Design review: a minibinder against a Dictyobacter carrier domain-containing protein

Target sequence: MDRAQVYTQLKDYFTYRVLDGIDEEIDEYTPLLDWGFINSLEIAHLVAFIHETYGLDVPPDKMVPAVFQNLHTITNMVMEISPLTV

Starting binder: MREEVRERFEELKRGLREIFYESIDRFLDSGMPELFAEAYLLARLFSRLGEFIKDNDVDEDEIEEIVEEFREALEELMERMREVYREYERRQ

Predicted starting complex, target first:
């Protein structure tokens, strides 16, 4: 699984499930956490999505603001906890 | 609701409280921000509900009642989480 694929899947998930298809302009570096686009429920659903999609469990030490700031940092976390990348 | 499923569901709900109290001290000791403590707990609790539904072959007639009671239990625990965090912050 490569990083570009993971990023696209996470972006699609966030756009449709969290933003409900609203045409807000977001990109890889949009500060999702600081702008209030994510709350505890959205984080929980995102963690569940990562588990269901990749078979990965987000460890407690990744449950911090720096990891969930934007799609860039979230994607990096998924790649880091993944056993292999392409 | 089938009597056997009801008994197991009541055990599930008691177990949610156990998970909360086992976790809360670790959240506070680690300095985990409230937002992320809530998220971590919610993710674990949703997983337990999903396992319960699968393991007990919960049917269409049972699902609505189970989901509603589960939501009520979650709301109670989330309110308790917020109270604990506010009290902890006030004492700092």
């Amino acid at each position: 699984m490569d990083r570009a694929q993971v990023y696209t899947q996470l972006k699609d998930y966030f756009t449709y499930r969290v933003l409900d298809g609203i045409d807000e302009e977001i990109d890889e570096y949009t500060p999702l956490l600081d702008w209030g686009f994510i709350n505890s429920l959205e984080i929980a659903h995102l963690v569940a999505f990562i588990h269901e999609t990749y078979g990965l469990d987000v460890p407690p030490d990744k449950m911090v603001p720096a990891v969930f700031q934007n799609l860039h940092t979230i994607t990096n976390m998924v790649m880091e906890i993944s056993p292999l990348t392409v | 609701m089938r009597e056997e499923v009801r008994e197991r569901f009541e055990e599930l709900k008691r177990g949610l409280r156990e998970i909360f109290y086992e976790s809360i001290d670790r959240f506070l000791d680690s300095g985990m921000p409230e937002l992320f403590a809530e998220a971590y707990l919610l993710a674990r609790l949703f997983s337990r509900l999903g396992e319960f539904i699968k393991d007990n072959d919960v049917d269409e007639d049972e699902i609505e009642e189970i989901v509603e009671e589960f939501r009520e239990a979650l709301e109670e625990l989330m309110e308790r989480m917020r109270e604990v965090y506010r009290e902890y912050e006030r004492r700092q």

The 92-residue binder meets the target through its second helix and the preceding loop. In the loop, Met32 rests on target Met63 and Pro33 on target Pro65. In the helix, Phe36 sits in a hydrophobic patch, with Tyr40 alongside. Leu35, Ala39, Leu42, Ala43 and Phe46 line the target stretch from Asn39 to His45, and Glu38 hydrogen-bonds to target Ser40.

All structures and binding effects here, however plausible, are computed rather than measured. Each step makes substitutions in the incumbent, the best binder so far.

1. Here is the call for Met32 to Ser, Pro33 to Gln, Leu35 to Phe and Phe36 to Tyr: predicted binding is down. The variant has no reliable pose. The loop trades nonpolar side chains for polar ones, and position 36 brings a hydroxyl to target Leu33, Ile43, Met63, Val64, Pro65 and Phe68. Either could be costly, as could the new ring at 35.

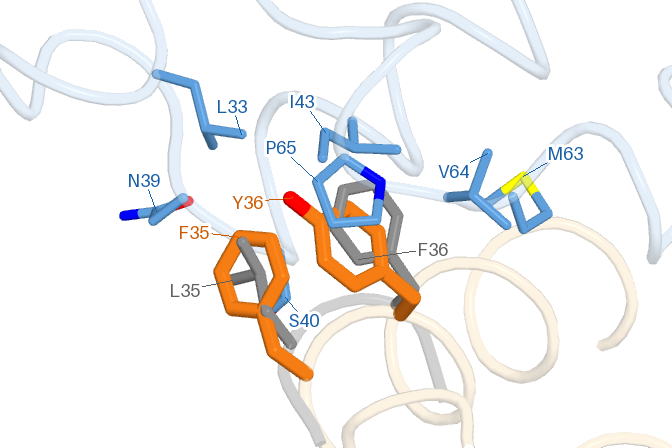
Phe36 to Tyr and Leu35 to Phe near target Leu33, Ile43 and Met63, with old side chains gray, new ones orange and target residues blue. In every panel, a dashed line is a polar contact in that particular model; the text follows the consensus of the predictions, so the two can differ.

2. Binding-wise, the variant with Phe36 to Val, Ala39 to Met, Tyr40 to Phe and Ala43 to Leu is predicted to be badly impaired. It cannot be placed with confidence. The alanines lie against target Ser40, Ile43 and Ala44, so larger groups may hold the helix away while valine underfills the hydrophobic patch.

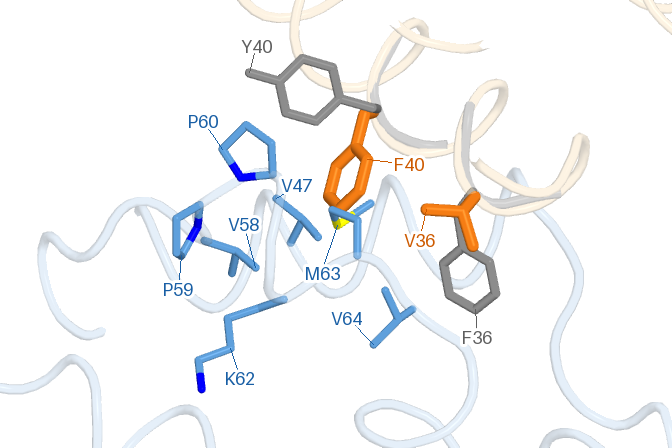
Phe36 to Val and Tyr40 to Phe, overlaid on the incumbent's pose, near target Pro60, Met63 and Val64.

3. Met32 to Leu with Glu38 to Ser, scored against the target: a predicted loss in affinity. The pose is uncertain. Serine may be too short to keep the hydrogen bond to target Ser40, and branched leucine may fit target Met63 less well.

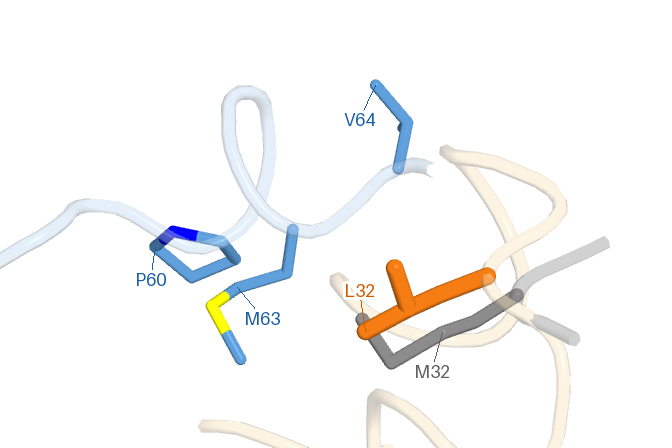
Met32 to Leu near target Pro60, Met63 and Val64.

4. Consider Tyr40 to Ser with Leu42 to Lys. The pair is predicted to hurt binding severely, leaving no dependable pose. It removes the ring covering target Pro60 and Met63 and puts a charge where leucine meets target Ala44, both plausibly at the expense of hydrophobic packing.

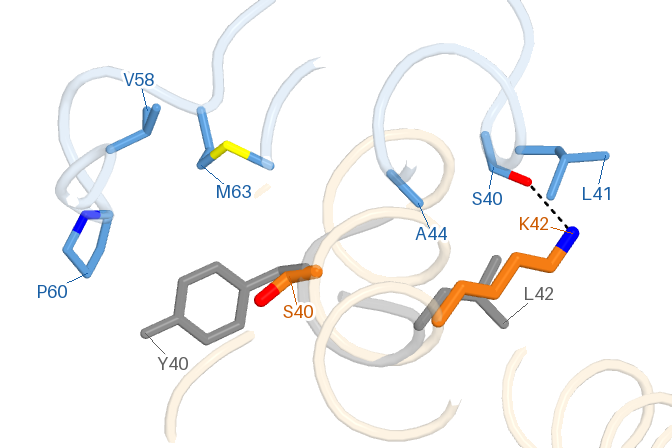
Leu42 to Lys and Tyr40 to Ser near target Ala44, Pro60 and Met63.

5. For Tyr40 to Phe with Leu42 to Ile, the call is that predicted binding is down. Even these conservative substitutions leave the placement unresolved. The missing hydroxyl may matter, or isoleucine's branch near the backbone may fit poorly against target Ala44; the contacts do not decide it.

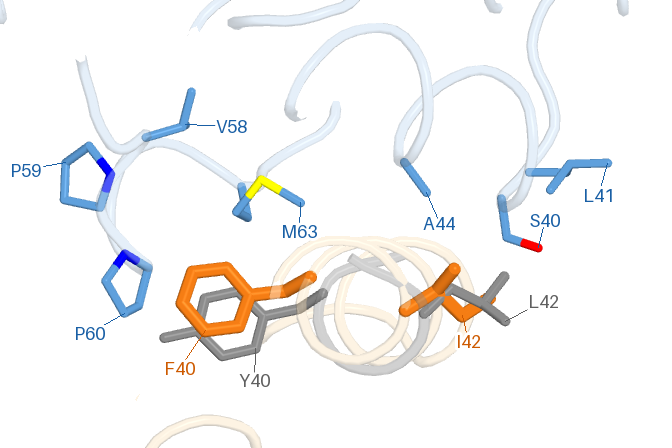
Tyr40 to Phe and Leu42 to Ile near target Ala44, Pro60 and Met63.

6. In modelled binding, the variant with Leu35 to Met and Leu42 to Met is greatly improved, and becomes the incumbent. Position 35 keeps target Asn39 and Ser40 and exchanges Ile43 for Leu33. Position 42 extends from target Ala44 alone to Ser40 and Leu41 as well. Flexible, unbranched side chains probably follow this surface better, though neither substitution can be credited alone.

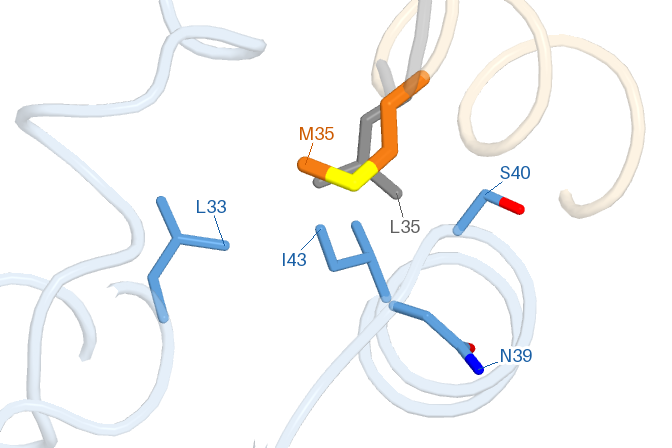
Leu35 to Met near target Leu33, Asn39, Ser40 and Ile43.

7. Met32 to Gln, Phe36 to Asp, Tyr40 to Met and Phe46 to Tyr, scored together: a large predicted loss in affinity. No convincing pose emerges. Three of these positions touch target Met63, and burying aspartate's charge in that nonpolar patch is a likely penalty.

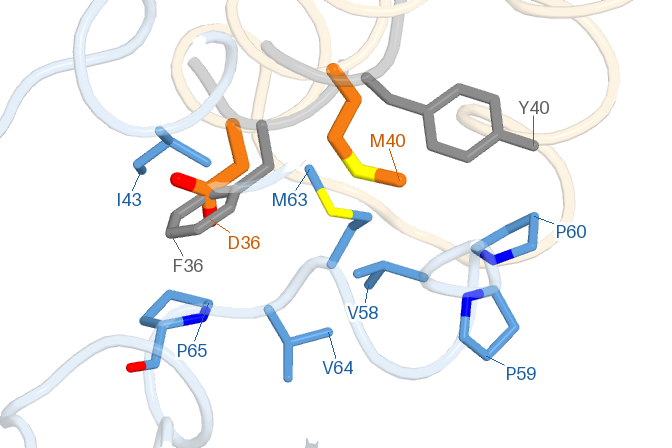
Phe36 to Asp and Tyr40 to Met, overlaid on the incumbent's pose, near target Ile43, Pro60 and Met63.

8. Take Met35 to Trp, Ala39 to Leu, Tyr40 to Trp and Ala43 to Tyr. The set is predicted to hurt binding greatly, and its position on the target is uncertain. Every side chain grows, so crowding seems likely, especially where the alanines face target Ser40, Ile43, Ala44 and Val47.

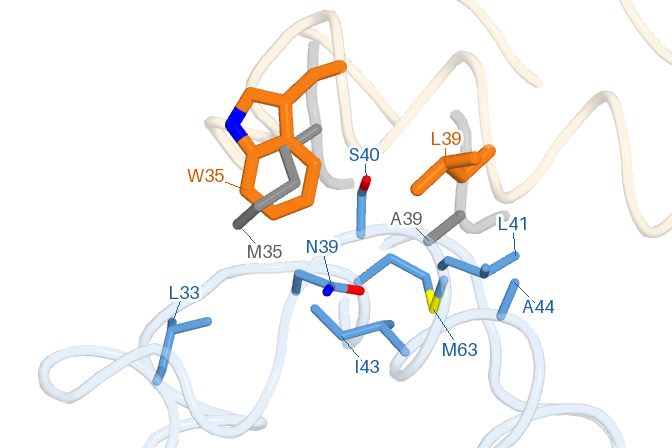
Met35 to Trp and Ala39 to Leu near target Leu33, Ser40 and Ile43.

9. The call for Lys13 to Leu with Phe36 to Met: predicted binding is up, and both carry forward. Met36 loses target Leu33 but keeps Ile43, Met63, Val64, Pro65 and Phe68, so the patch appears not to need a ring. Position 13, in the first helix, has no stable target contact before or after. The contacts do not account for the gain.

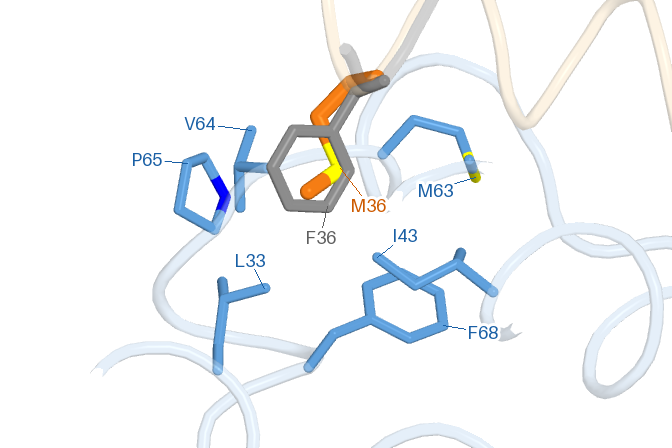
Phe36 to Met near target Ile43, Met63, Val64, Pro65 and Phe68.

10. Binding-wise, the variant with Met35 to Gln and Phe46 to Ile is computed to be impaired. Gln35 keeps target Ser40 but loses Leu33. Where Phe46 covers target Leu41, Ala44 and His45, isoleucine only grazes His45, which suggests that this end of the interface needs the ring's reach.

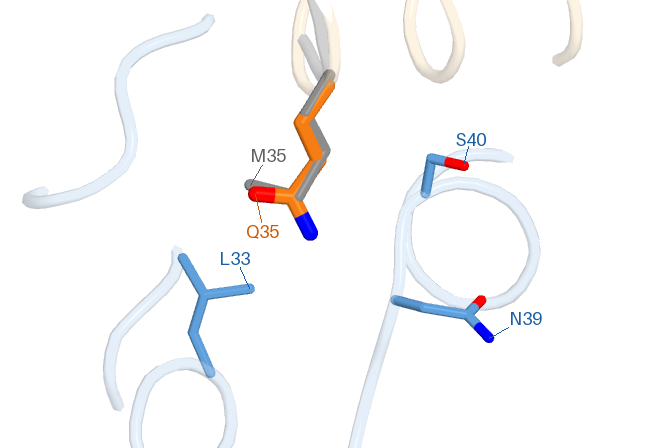
Met35 to Gln near target Leu33, Asn39 and Ser40.

11. Ala39 to Val with Ala43 to Asn, scored against the target: a steep predicted loss in affinity. There is no trustworthy pose. Even modest growth may be too much against target Ser40, Ile43, Ala44 and Val47, and both replacements favor a helix less than alanine does.

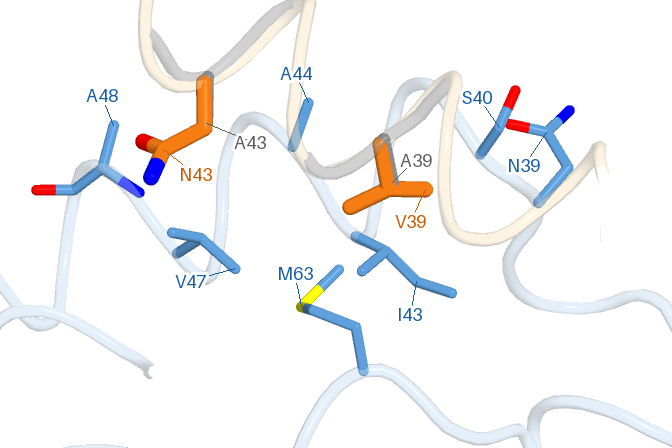
Ala39 to Val and Ala43 to Asn, overlaid on the incumbent's pose, near target Ile43, Ala44 and Val47.

12. Now consider Met32 to Leu, Tyr40 to Leu, Ala43 to Gln and Phe46 to Tyr. Together they are expected to hurt binding badly, and the variant finds no clear placement. Both residues covering target Pro60 and Met63 change shape, while a longer polar group faces target Ala44 and Val47. The causes cannot be separated.

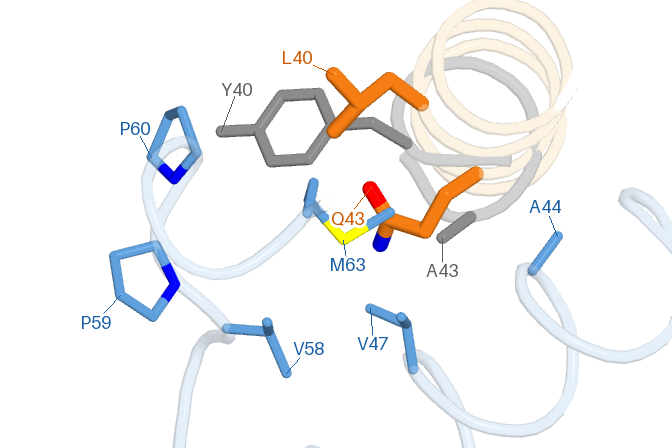
Ala43 to Gln and Tyr40 to Leu near target Ala44, Val47, Pro60 and Met63.

13. Here is the call for Tyr40 to Gln with Met42 to Thr: predicted binding is far down. The pose is again unreliable. Glutamine offers target Pro60 and Met63 no ring, and threonine is probably too short to span target Ser40, Leu41 and Ala44.

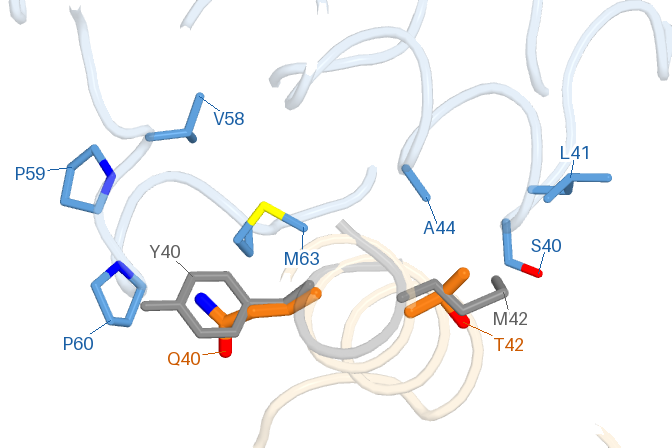
Tyr40 to Gln and Met42 to Thr near target Leu41, Ala44, Pro60 and Met63.

14. For binding, the variant with Glu38 to Trp and Ala43 to Leu is modelled as severely impaired. Its placement is doubtful. Tryptophan removes the carboxylate that hydrogen-bonds to target Ser40, and leucine may crowd target Ala44 and Val47.

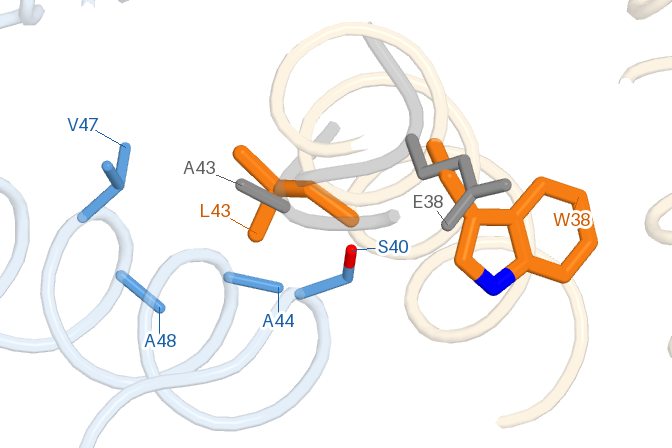
Ala43 to Leu and Glu38 to Trp near target Ser40, Ala44 and Val47.

15. Arg26 to Phe, Met35 to Gln, Arg44 to Lys and Arg86 to Ala, scored together: a predicted gain in affinity, giving a new incumbent. Phe26 reaches from the first helix to target Pro60, where arginine makes no lasting contact. Rings pack well on proline, so this may contribute. Binder positions 44 and 86 have no persistent target contact either way. Gln35 again keeps only target Ser40; its presence here suggests, without proving, that Phe46 to Ile is the costlier substitution in step 10.

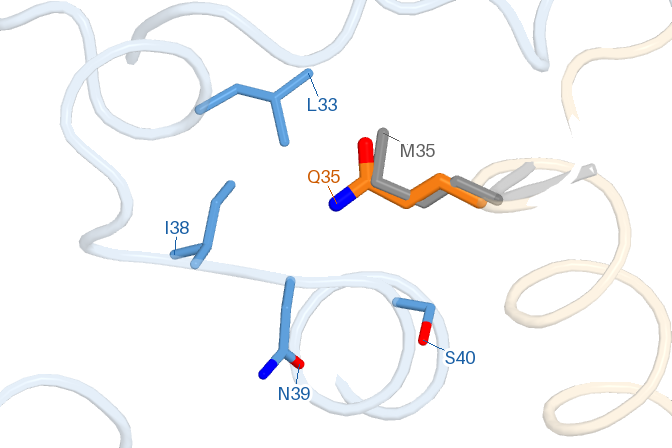
Met35 to Gln near target Leu33, Ile38, Asn39 and Ser40.

16. Turn to Glu7 to Arg with Arg71 to Ser. The pair leaves predicted binding about the same, and the incumbent stays. These positions, in the first and third helices, make no regular target contact before or after, which fits the lack of effect.

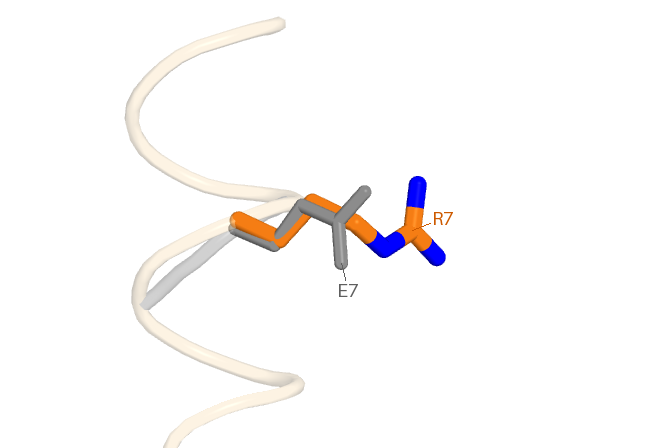
Glu7 to Arg, with no target residue close enough to draw.

17. The call for Glu38 to Val, Ala39 to Leu, Met42 to Ala and Ala43 to Asp: predicted binding is sharply down. No credible pose results. The variant gives up the hydrogen-bonding group at target Ser40 and the reach to target Leu41, while enlarging both alanines and placing a charge beside target Val47. Any of these could contribute.

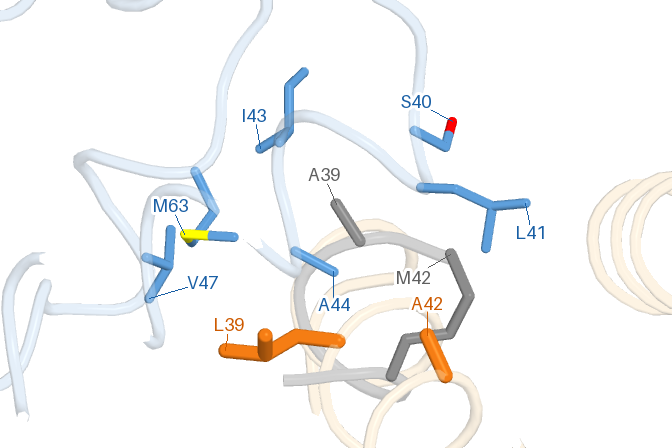
Ala39 to Leu and Met42 to Ala near target Ser40, Leu41, Ile43 and Ala44.

The best design is the one from step 15, with a confidently modelled interface and much better predicted binding than the start. It carries Leu13, Phe26, Gln35, Met36, Met42, Lys44 and Ala86.

Final binder: MREEVRERFEELLRGLREIFYESIDFFLDSGMPEQMAEAYLMAKLFSRLGEFIKDNDVDEDEIEEIVEEFREALEELMERMREVYAEYERRQ

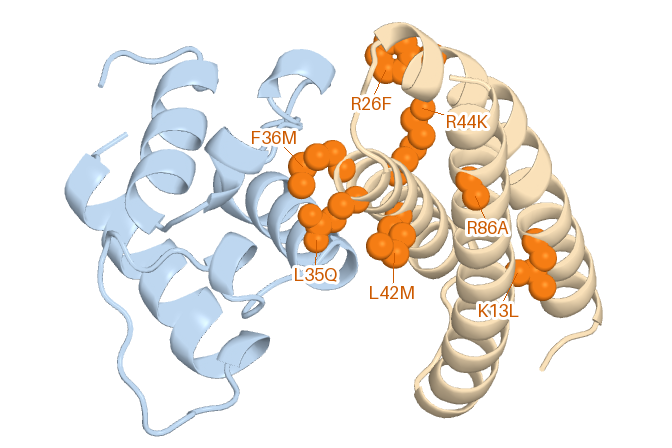
The final complex, with the target pale blue, the binder pale orange and side chains that differ from the start as orange spheres.

The predictions favor a mostly nonpolar binder face with small residues at its center, though every step combines substitutions, so single-position preferences are inferences. Ala39 and Ala43 should stay small against target Ser40, Ile43, Ala44 and Val47. Around them, the models favor Met42 along target Ser40, Leu41 and Ala44, Phe46 reaching target His45, and Glu38 hydrogen-bonding to target Ser40.

At target Met63, Val64 and Pro65, position 36 suits a sizeable hydrophobic side chain, with methionine in the best design and Pro33 beside it. Tyr40 and Met32 cover target Pro60 and Met63, and Phe26 adds to the packing on Pro60. Position 35 is more forgiving, appearing as methionine or glutamine in improved designs. The predictions argue against enlarging the two alanines, replacing Tyr40 or Glu38, shrinking Phe46, or putting charged or short side chains at binder positions 36 and 42.